Substitutions in a minibinder against a 5'(3')-deoxyribonucleotidase

The target was a 5'(3')-deoxyribonucleotidase from Bacteroidota: MATTKKSIAIDMDGVIADVETHLLEKYELRSGISLTKQQIIGRNDDTLFPENLLVEFLNEPHFFRTVPVMDGAVEALRKLSQNFEIYIVSAATEFPLSFGEKLAWLNEHFSFVTWHNIVFCGKKSIIKTDYMVDDMCKNLDHCLGKRLLFTAFHNHDVKHHQRFDDWDSILEFFESEVIA

We started from this 71-residue minibinder: SLRAELEELFARLEAADDEEYVPVGRELDVKAGAALYGYPEMRAEIRERLAAILERRPENRPARILYRQLR

The predicted pose of the binder on its target:
Amino acid sequence: MATTKKSIAIDMDGVIADVETHLLEKYELRSGISLTKQQIIGRNDDTLFPENLLVEFLNEPHFFRTVPVMDGAVEALRKLSQNFEIYIVSAATEFPLSFGEKLAWLNEHFSFVTWHNIVFCGKKSIIKTDYMVDDMCKNLDHCLGKRLLFTAFHNHDVKHHQRFDDWDSILEFFESEVIA
Amino acid sequence: SLRAELEELFARLEAADDEEYVPVGRELDVKAGAALYGYPEMRAEIRERLAAILERRPENRPARILYRQLR
Repeated sequence: MATTKKSIAIDMDGVIADVETHLLEKYELRSGISLTKQQIIGRNDDTLFPENLLVEFLNEPHFFRTVPVMDGAVEALRKLSQNFEIYIVSAATEFPLSFGEKLAWLNEHFSFVTWHNIVFCGKKSIIKTDYMVDDMCKNLDHCLGKRLLFTAFHNHDVKHHQRFDDWDSILEFFESEVIA
Repeated sequence: SLRAELEELFARLEAADDEEYVPVGRELDVKAGAALYGYPEMRAEIRERLAAILERRPENRPARILYRQLR
């Protein structure tokens, strides 16, 4: 065997699980109001929906079990796993009832990622991987490896991390890293 | 049975008027989520049934949302 594969920590929510779309659809089911992703750019947890509806949705039974897969994520992680060690890292302990749902979701959509490589935690600053893909600055700011910001409605104004809008652009980045 | 409960909700959603189909869609959303938690292989079956609703009533917003959600 050649050298040990470099490791990538990949966030779940907002990176491989399309929580933005899911929340907008839950809001439409609840309110009858159709919001687009364009209309929520710049909002945050406090301003996304009225009346604590965000917190309500995140605690709703089966919310995490039914999240759509982020476009291109399955094929991207499959390709990356050929040359990198992939870890799915979710800051899930704030919502402990989500653990079983998130595991079932990963087993259905990302069956090639074994339990050895799934991490549920509270604070990601203890994650020591060569790369991190995440939509939250608080997670990326503590990473000692290379940090990839996945675009989300709440991070539109972030300027201090390399930004990626989709999995195709992330794959392009990692293709150049295989050589390096 | 789980399938019988789901079919009852599908039939209600397809038949629902403008006042009814959002509440029915929410109930179906919860029941479908419960089904997938225990039986992920039912995803295709549930999507096919929603597609059948949409073939006859393409304007059924809850069915469209749930169909996209379970892709």

All the structures and binding outcomes that follow were predicted by computation, not measured.

The first mutant, R61Q+R68Y, had weaker predicted binding than the starting design, which remained our template, the best design so far. On the binder's fourth helix, R61 had formed a salt bridge with target E28, and R68 with target E25. The mutant could not be placed reliably. Removing positive charge opposite those glutamates was a plausible cause, though the two substitutions could not be separated.

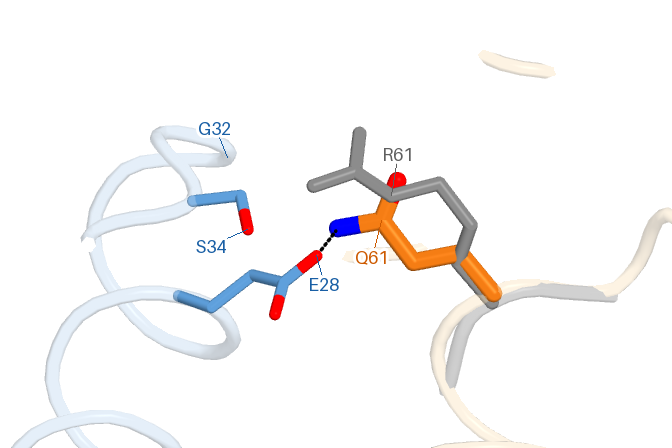
R61Q near target E28, G32 and S34, with the old side chain gray, the new one orange and target residues blue. The close-ups each come from a single predicted structure, whose polar contacts are dashed; a bond that most other predictions lack is treated as absent in the text.

P40N+R68Y also weakened predicted binding. Binder P40, in the third helix, had rested against target E108, and no dependable arrangement emerged for the mutant. The recurrence of R68Y cast suspicion on losing the bridge to target E25, but that substitution was never tested alone.

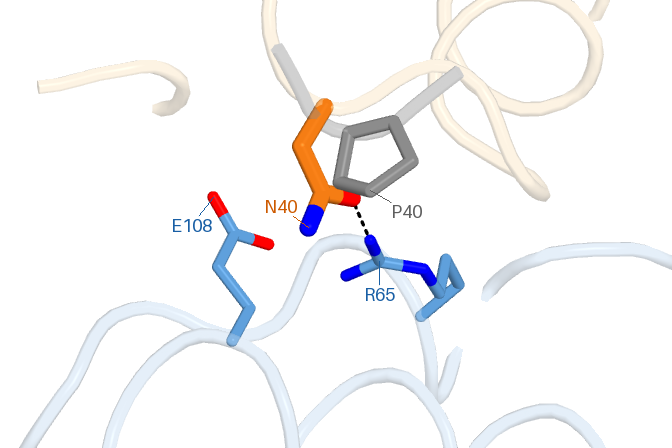
P40N beside target R65 and E108.

With G33Q, predicted binding was about the same, so the template stayed. The glycine, in the second helix, had grazed target H62, R65 and T66; the glutamine grazed target K26, E60, P61 and H62. The binder shifted, gaining hydrogen bonds to the target backbone and a contact with target G32, while its R43 lost a salt bridge to target E108. These changes may have cancelled out.

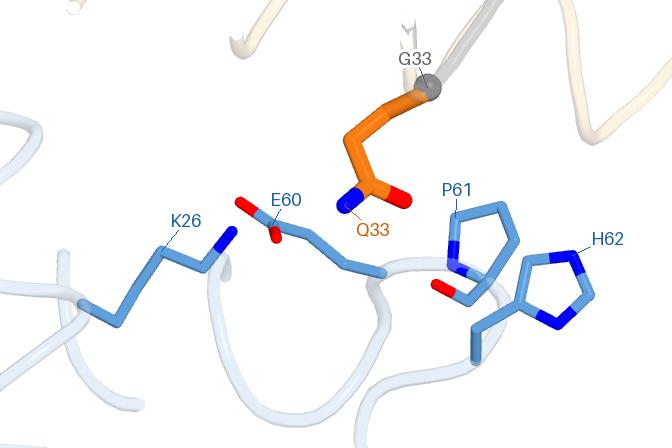
G33Q near target K26, E60, P61 and H62, with the old binder laid onto the new pose.

R43Q likewise left predicted binding essentially unchanged and was not kept. This third-helix arginine had bridged to target E108 and hydrogen-bonded to target H109, but lay near the target's positive R65. Glutamine only brushed target H62, while binder V22 and L66 gained packing. Less repulsion and the added packing perhaps made up for the lost bonds.

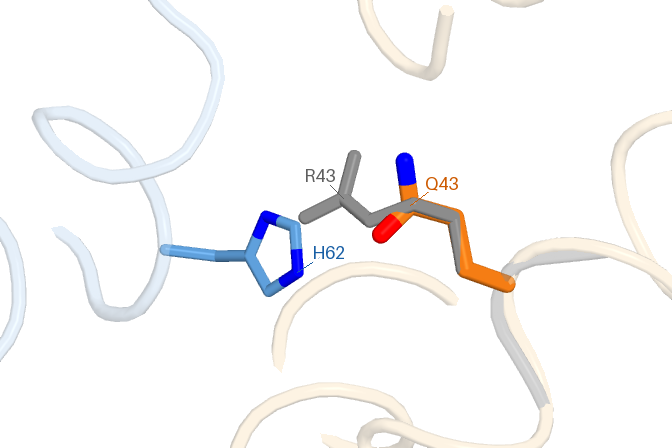
R43Q near target H62, with the old binder laid onto the new pose.

Q69M made predicted binding much stronger and became the template. In the fourth helix, the glutamine had leaned on target H22, whereas methionine lay against target H22, E25 and K26. Remember that even charged side chains have hydrocarbon stems, which a flexible nonpolar residue can cover. That probably helped, along with new salt bridges from binder R68 to target E28 and binder R71 to target E25, and contact between binder L70 and target T66.

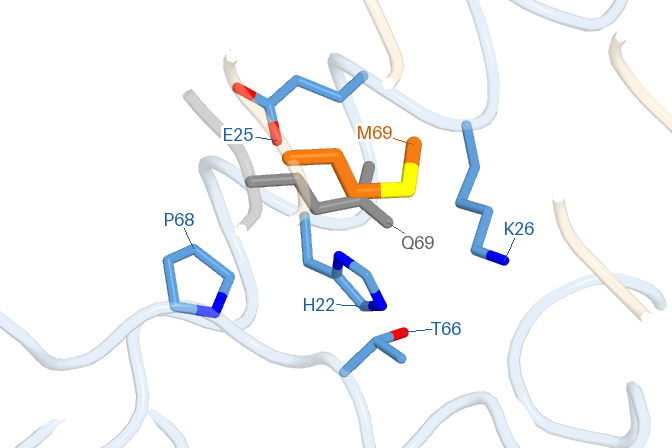
Q69M among target H22, E25, K26, T66 and P68.

On this template, R43K gave weaker predicted binding. Lysine kept the salt bridge to target E108 and was no longer close to target R65, but binder P40 lost its contact with that glutamate. This may have been the cost, although the earlier tolerance of glutamine argued against a strict need for arginine.

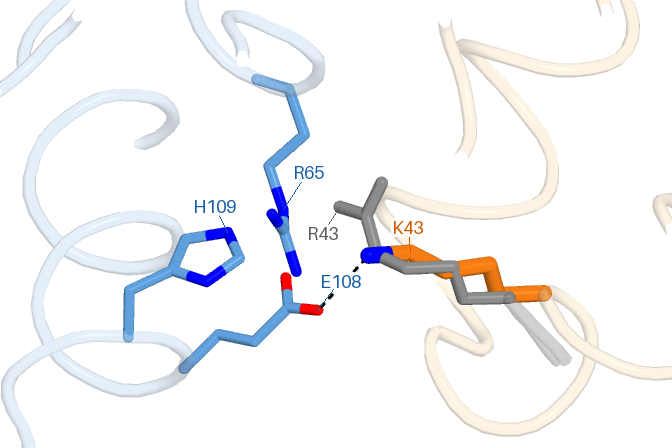
R43K with target R65, E108 and H109.

Next came G38E+E48D, with stronger predicted binding, and both substitutions entered the template. Neither position, in the binder's second and third helices respectively, held a steady contact with the target before or after. The contacts did not explain the gain or show which substitution mattered.

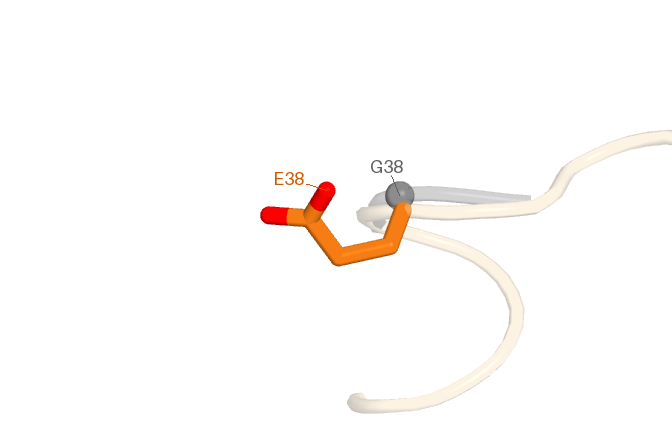
G38E, with no target residue close enough to be drawn.

Predicted binding was weaker for G25A+K31E, both in the second helix. Alanine, like glycine, only skimmed target L29, and binder position 31 had no lasting contact either way. The effect seemed indirect: binder D29 lost its packing against target L29, and binder M69 came away from target H22.

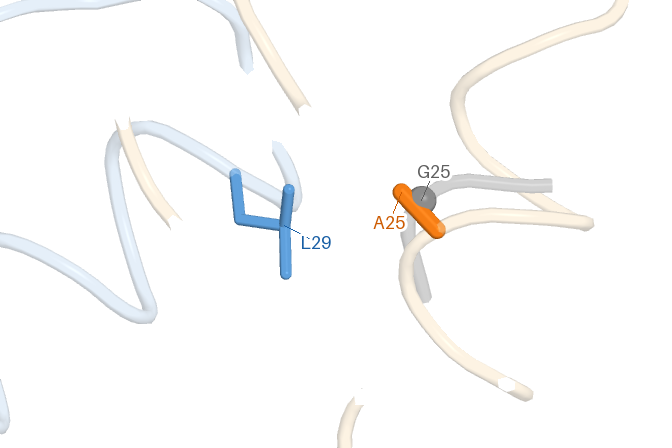
G25A beside target L29.

A11R+M69V weakened predicted binding greatly, leaving no trustworthy complex. Binder A11, in the first helix, had made no steady contact, so the methionine was the likelier loss. Valine is nonpolar too, but it is short and branched, and probably could not span target H22, E25 and K26.

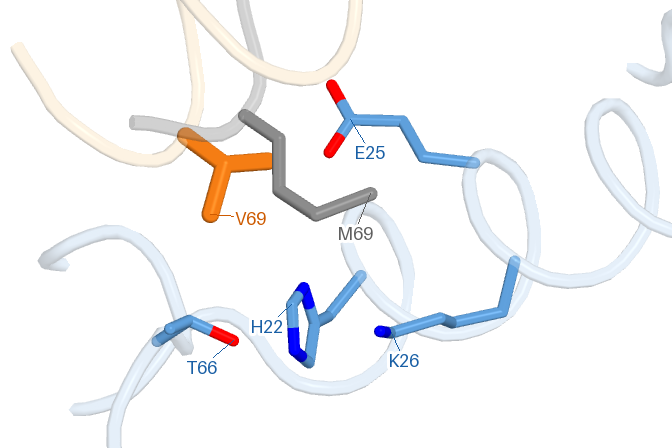
M69V with target H22, E25, K26 and T66.

For R61K+I65R, predicted binding was again much weaker, and the binder's placement became uncertain. In this template binder R61 only brushed the target, while binder I65, on the same helix, nestled against target E25, E28 and L29. An arginine near glutamates might look attractive, but the isoleucine probably served as a nonpolar partner for their stems and for the leucine.

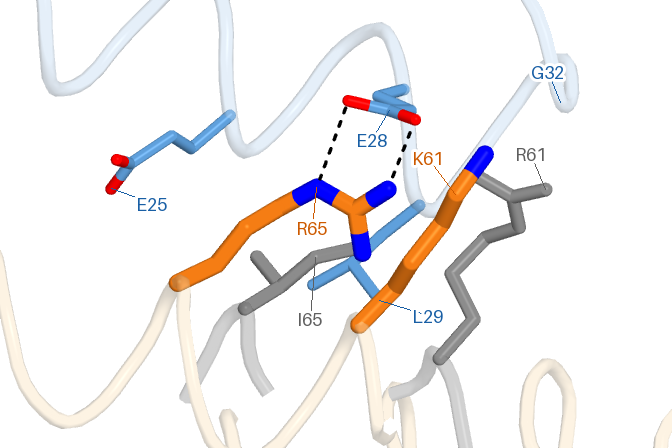
R61K+I65R with target E25, E28, L29 and G32.

G33S+M69R produced much weaker predicted binding, with no reliable pose to inspect. Binder position 33 had tolerated glutamine earlier, which pointed toward M69R without proving it. Arginine has plenty of reach, but would put a positive charge near target K26, where methionine had offered a nonpolar surface.

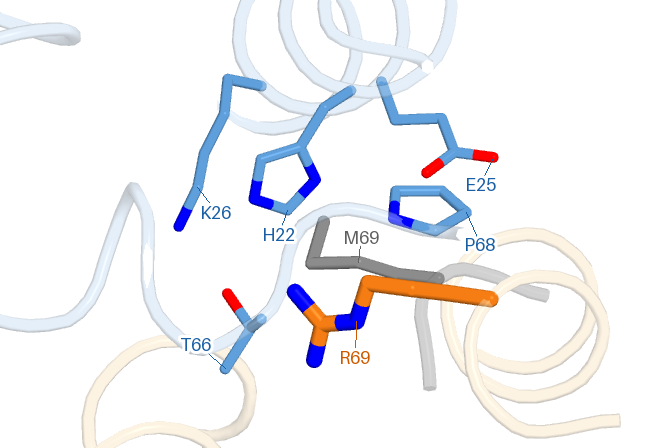
M69R among target H22, E25, K26, T66 and P68.

I65L+R71Y was also predicted to bind far more weakly, and could not be positioned with confidence. The binder's terminal R71 had bridged to target E25 and lain against target P68. Tyrosine removed that charge, while leucine changed the shape facing target E25, E28 and L29. Either could have been responsible.

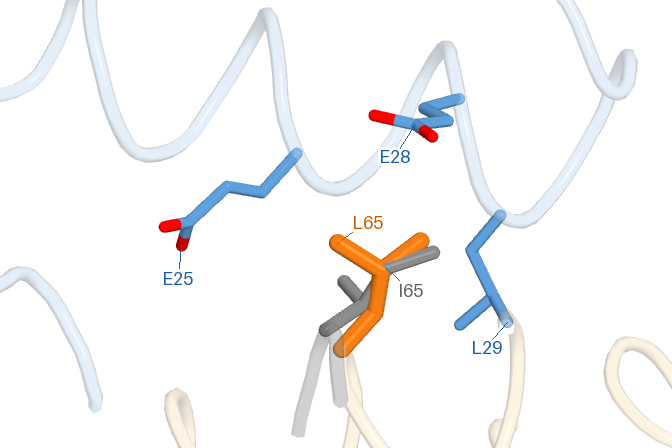
I65L facing target E25, E28 and L29.

With R26S+Y37W, both in the second helix, predicted binding became much weaker. The arginine had packed against target L29 and R30, which serine hardly reached. Tryptophan kept the tyrosine's neighbors, target H62, R65, G100, E101 and A104, yet binder M69 lost contact with target H22, and binder L70 with target T66. The larger ring may have disturbed how the binder sat, though the serine could also have contributed.

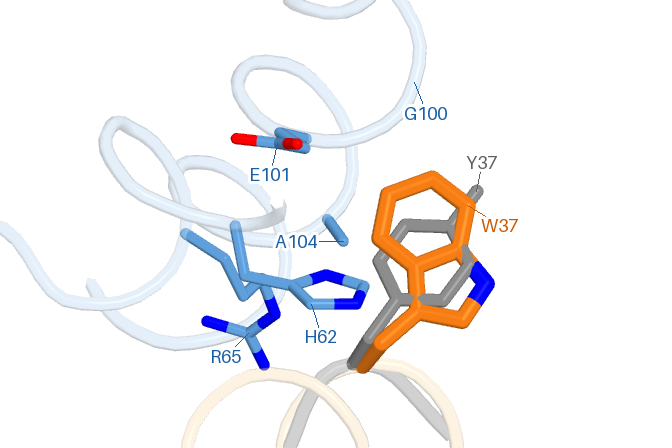
Y37W with target H62, R65, G100, E101 and A104.

D29W+M69H sharply weakened predicted binding and yielded no credible arrangement. Binder D29, in the second helix, had bridged to target K26 and touched target L29, despite lying near the target's negative E60. Tryptophan replaced its charge with bulk, while histidine put a polar ring in place of the flexible methionine. Both changes plausibly hurt.

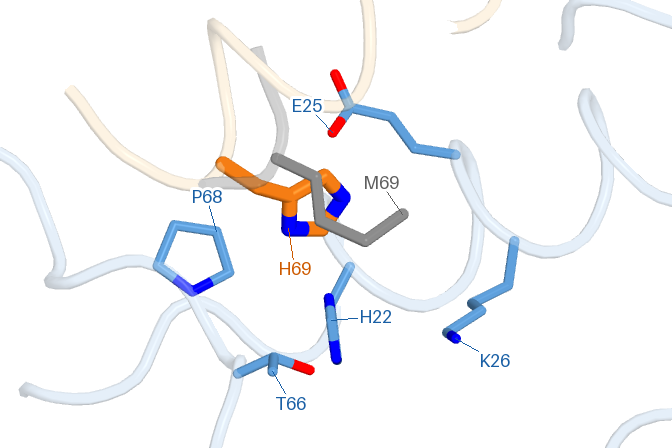
M69H among target H22, E25, K26, T66 and P68.

Much weaker predicted binding also followed P40S+R43N, whose position on the target was unresolved. Both original residues had engaged target E108, the proline by packing and the arginine through a salt bridge. Since R43Q alone had been tolerated on an earlier template, losing the proline, or both contacts together, seemed a better explanation than losing the bridge alone.

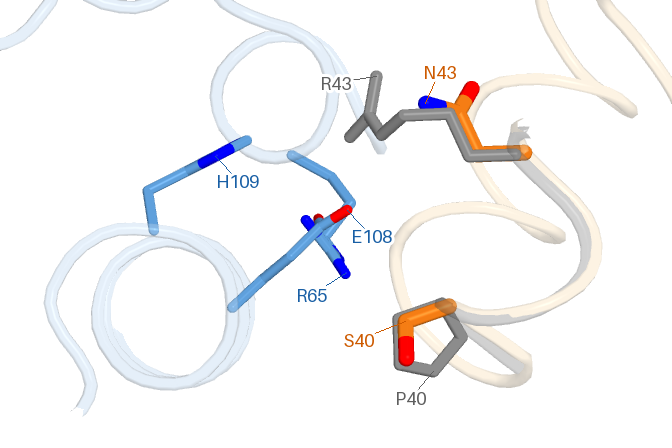
P40S+R43N near target R65, E108 and H109, with the mutant laid onto the earlier design's pose.

R26A+R71L strengthened predicted binding and became the template. Binder R26 had lain against target L29 and R30, bringing like charges together; alanine only grazed them. Leucine at the binder's end gave up the bridge to target E25 and made no steady contact. The binder shifted, so that its V22 met target G32, its L36 met target H62 and its Y37 met target P61. Meanwhile binder A34 left target H62, and binder L36 and Y37 let go of target R65. Relief of repulsion may have helped, but neither substitution was isolated. Because both arginines could be given up here, Y37W and I65L became the likelier culprits in their earlier pairs.

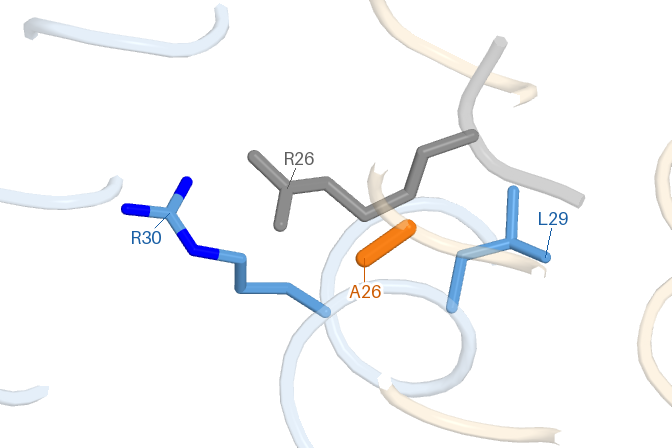
R26A beside target L29 and R30.

Against this template, R61Q+M69E showed much weaker predicted binding. Binder R61 had regained its salt bridge to target E28, which glutamine scarcely touched. The new glutamate hydrogen-bonded to target H22 and bridged to target K26, but sat near the target's negative E25. The new polar bonds apparently did not repay that repulsion, the reduced packing and the lost arginine bridge.

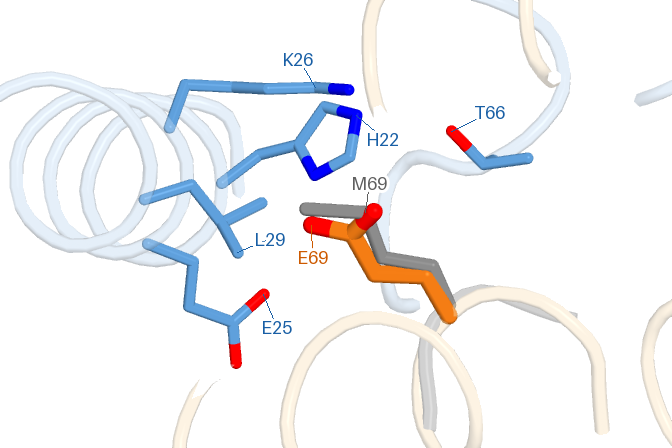
M69E with target H22, E25, K26, L29 and T66.

I65V, on its own, made predicted binding far weaker. The isoleucine had fitted against target E25, E28 and L29, and with valine no convincing complex remained. Valine is just one carbon smaller, which suggested that this spot depended on being filled closely.

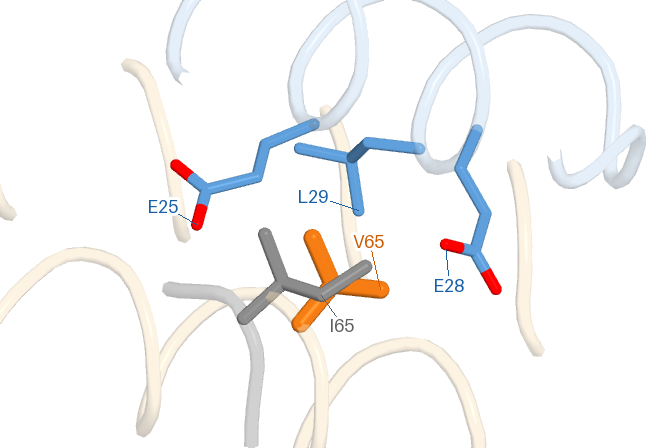
I65V facing target E25, E28 and L29.

The best design overall was therefore R26A+G38E+E48D+Q69M+R71L, with a confidently modelled interface and much stronger predicted binding than the start: SLRAELEELFARLEAADDEEYVPVGAELDVKAGAALYEYPEMRAEIRDRLAAILERRPENRPARILYRMLL

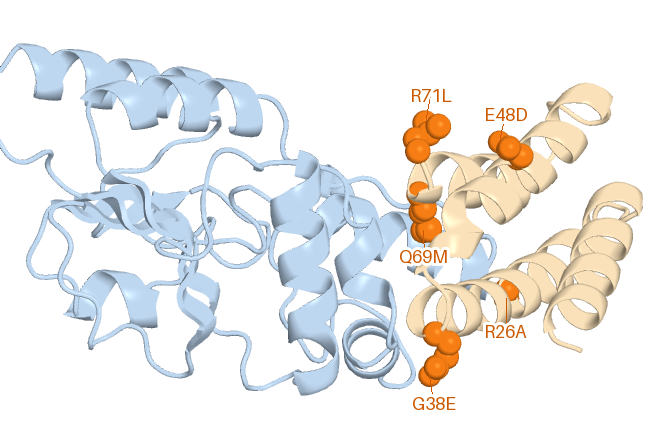
The whole final complex, with the target pale blue, the binder pale orange and the side chains that differ from the start as orange spheres.

So what did this target want from a binder? Above all, the predictions favored well-fitted nonpolar side chains against the target helix carrying H22, E25, K26, E28 and L29. Methionine at binder position 69 and isoleucine at 65 had the clearest support, each from a single substitution, with binder L66 packing alongside. Around them, the favored design kept complementary charges: binder R61 to target E28, binder R68 to target E25 and binder D29 to target K26. Farther along, binder L36 and Y37 covered target H62, P61 and E101, and binder R43 paired with target E108.

On the less certain evidence of paired substitutions, the predictions favored alanine over arginine at binder position 26, opposite target R30, and keeping binder Y37 and P40. They disfavored shrinking or reshaping binder I65, putting short, polar or charged residues in place of binder M69, and removing the fourth-helix arginines that faced the target's glutamates.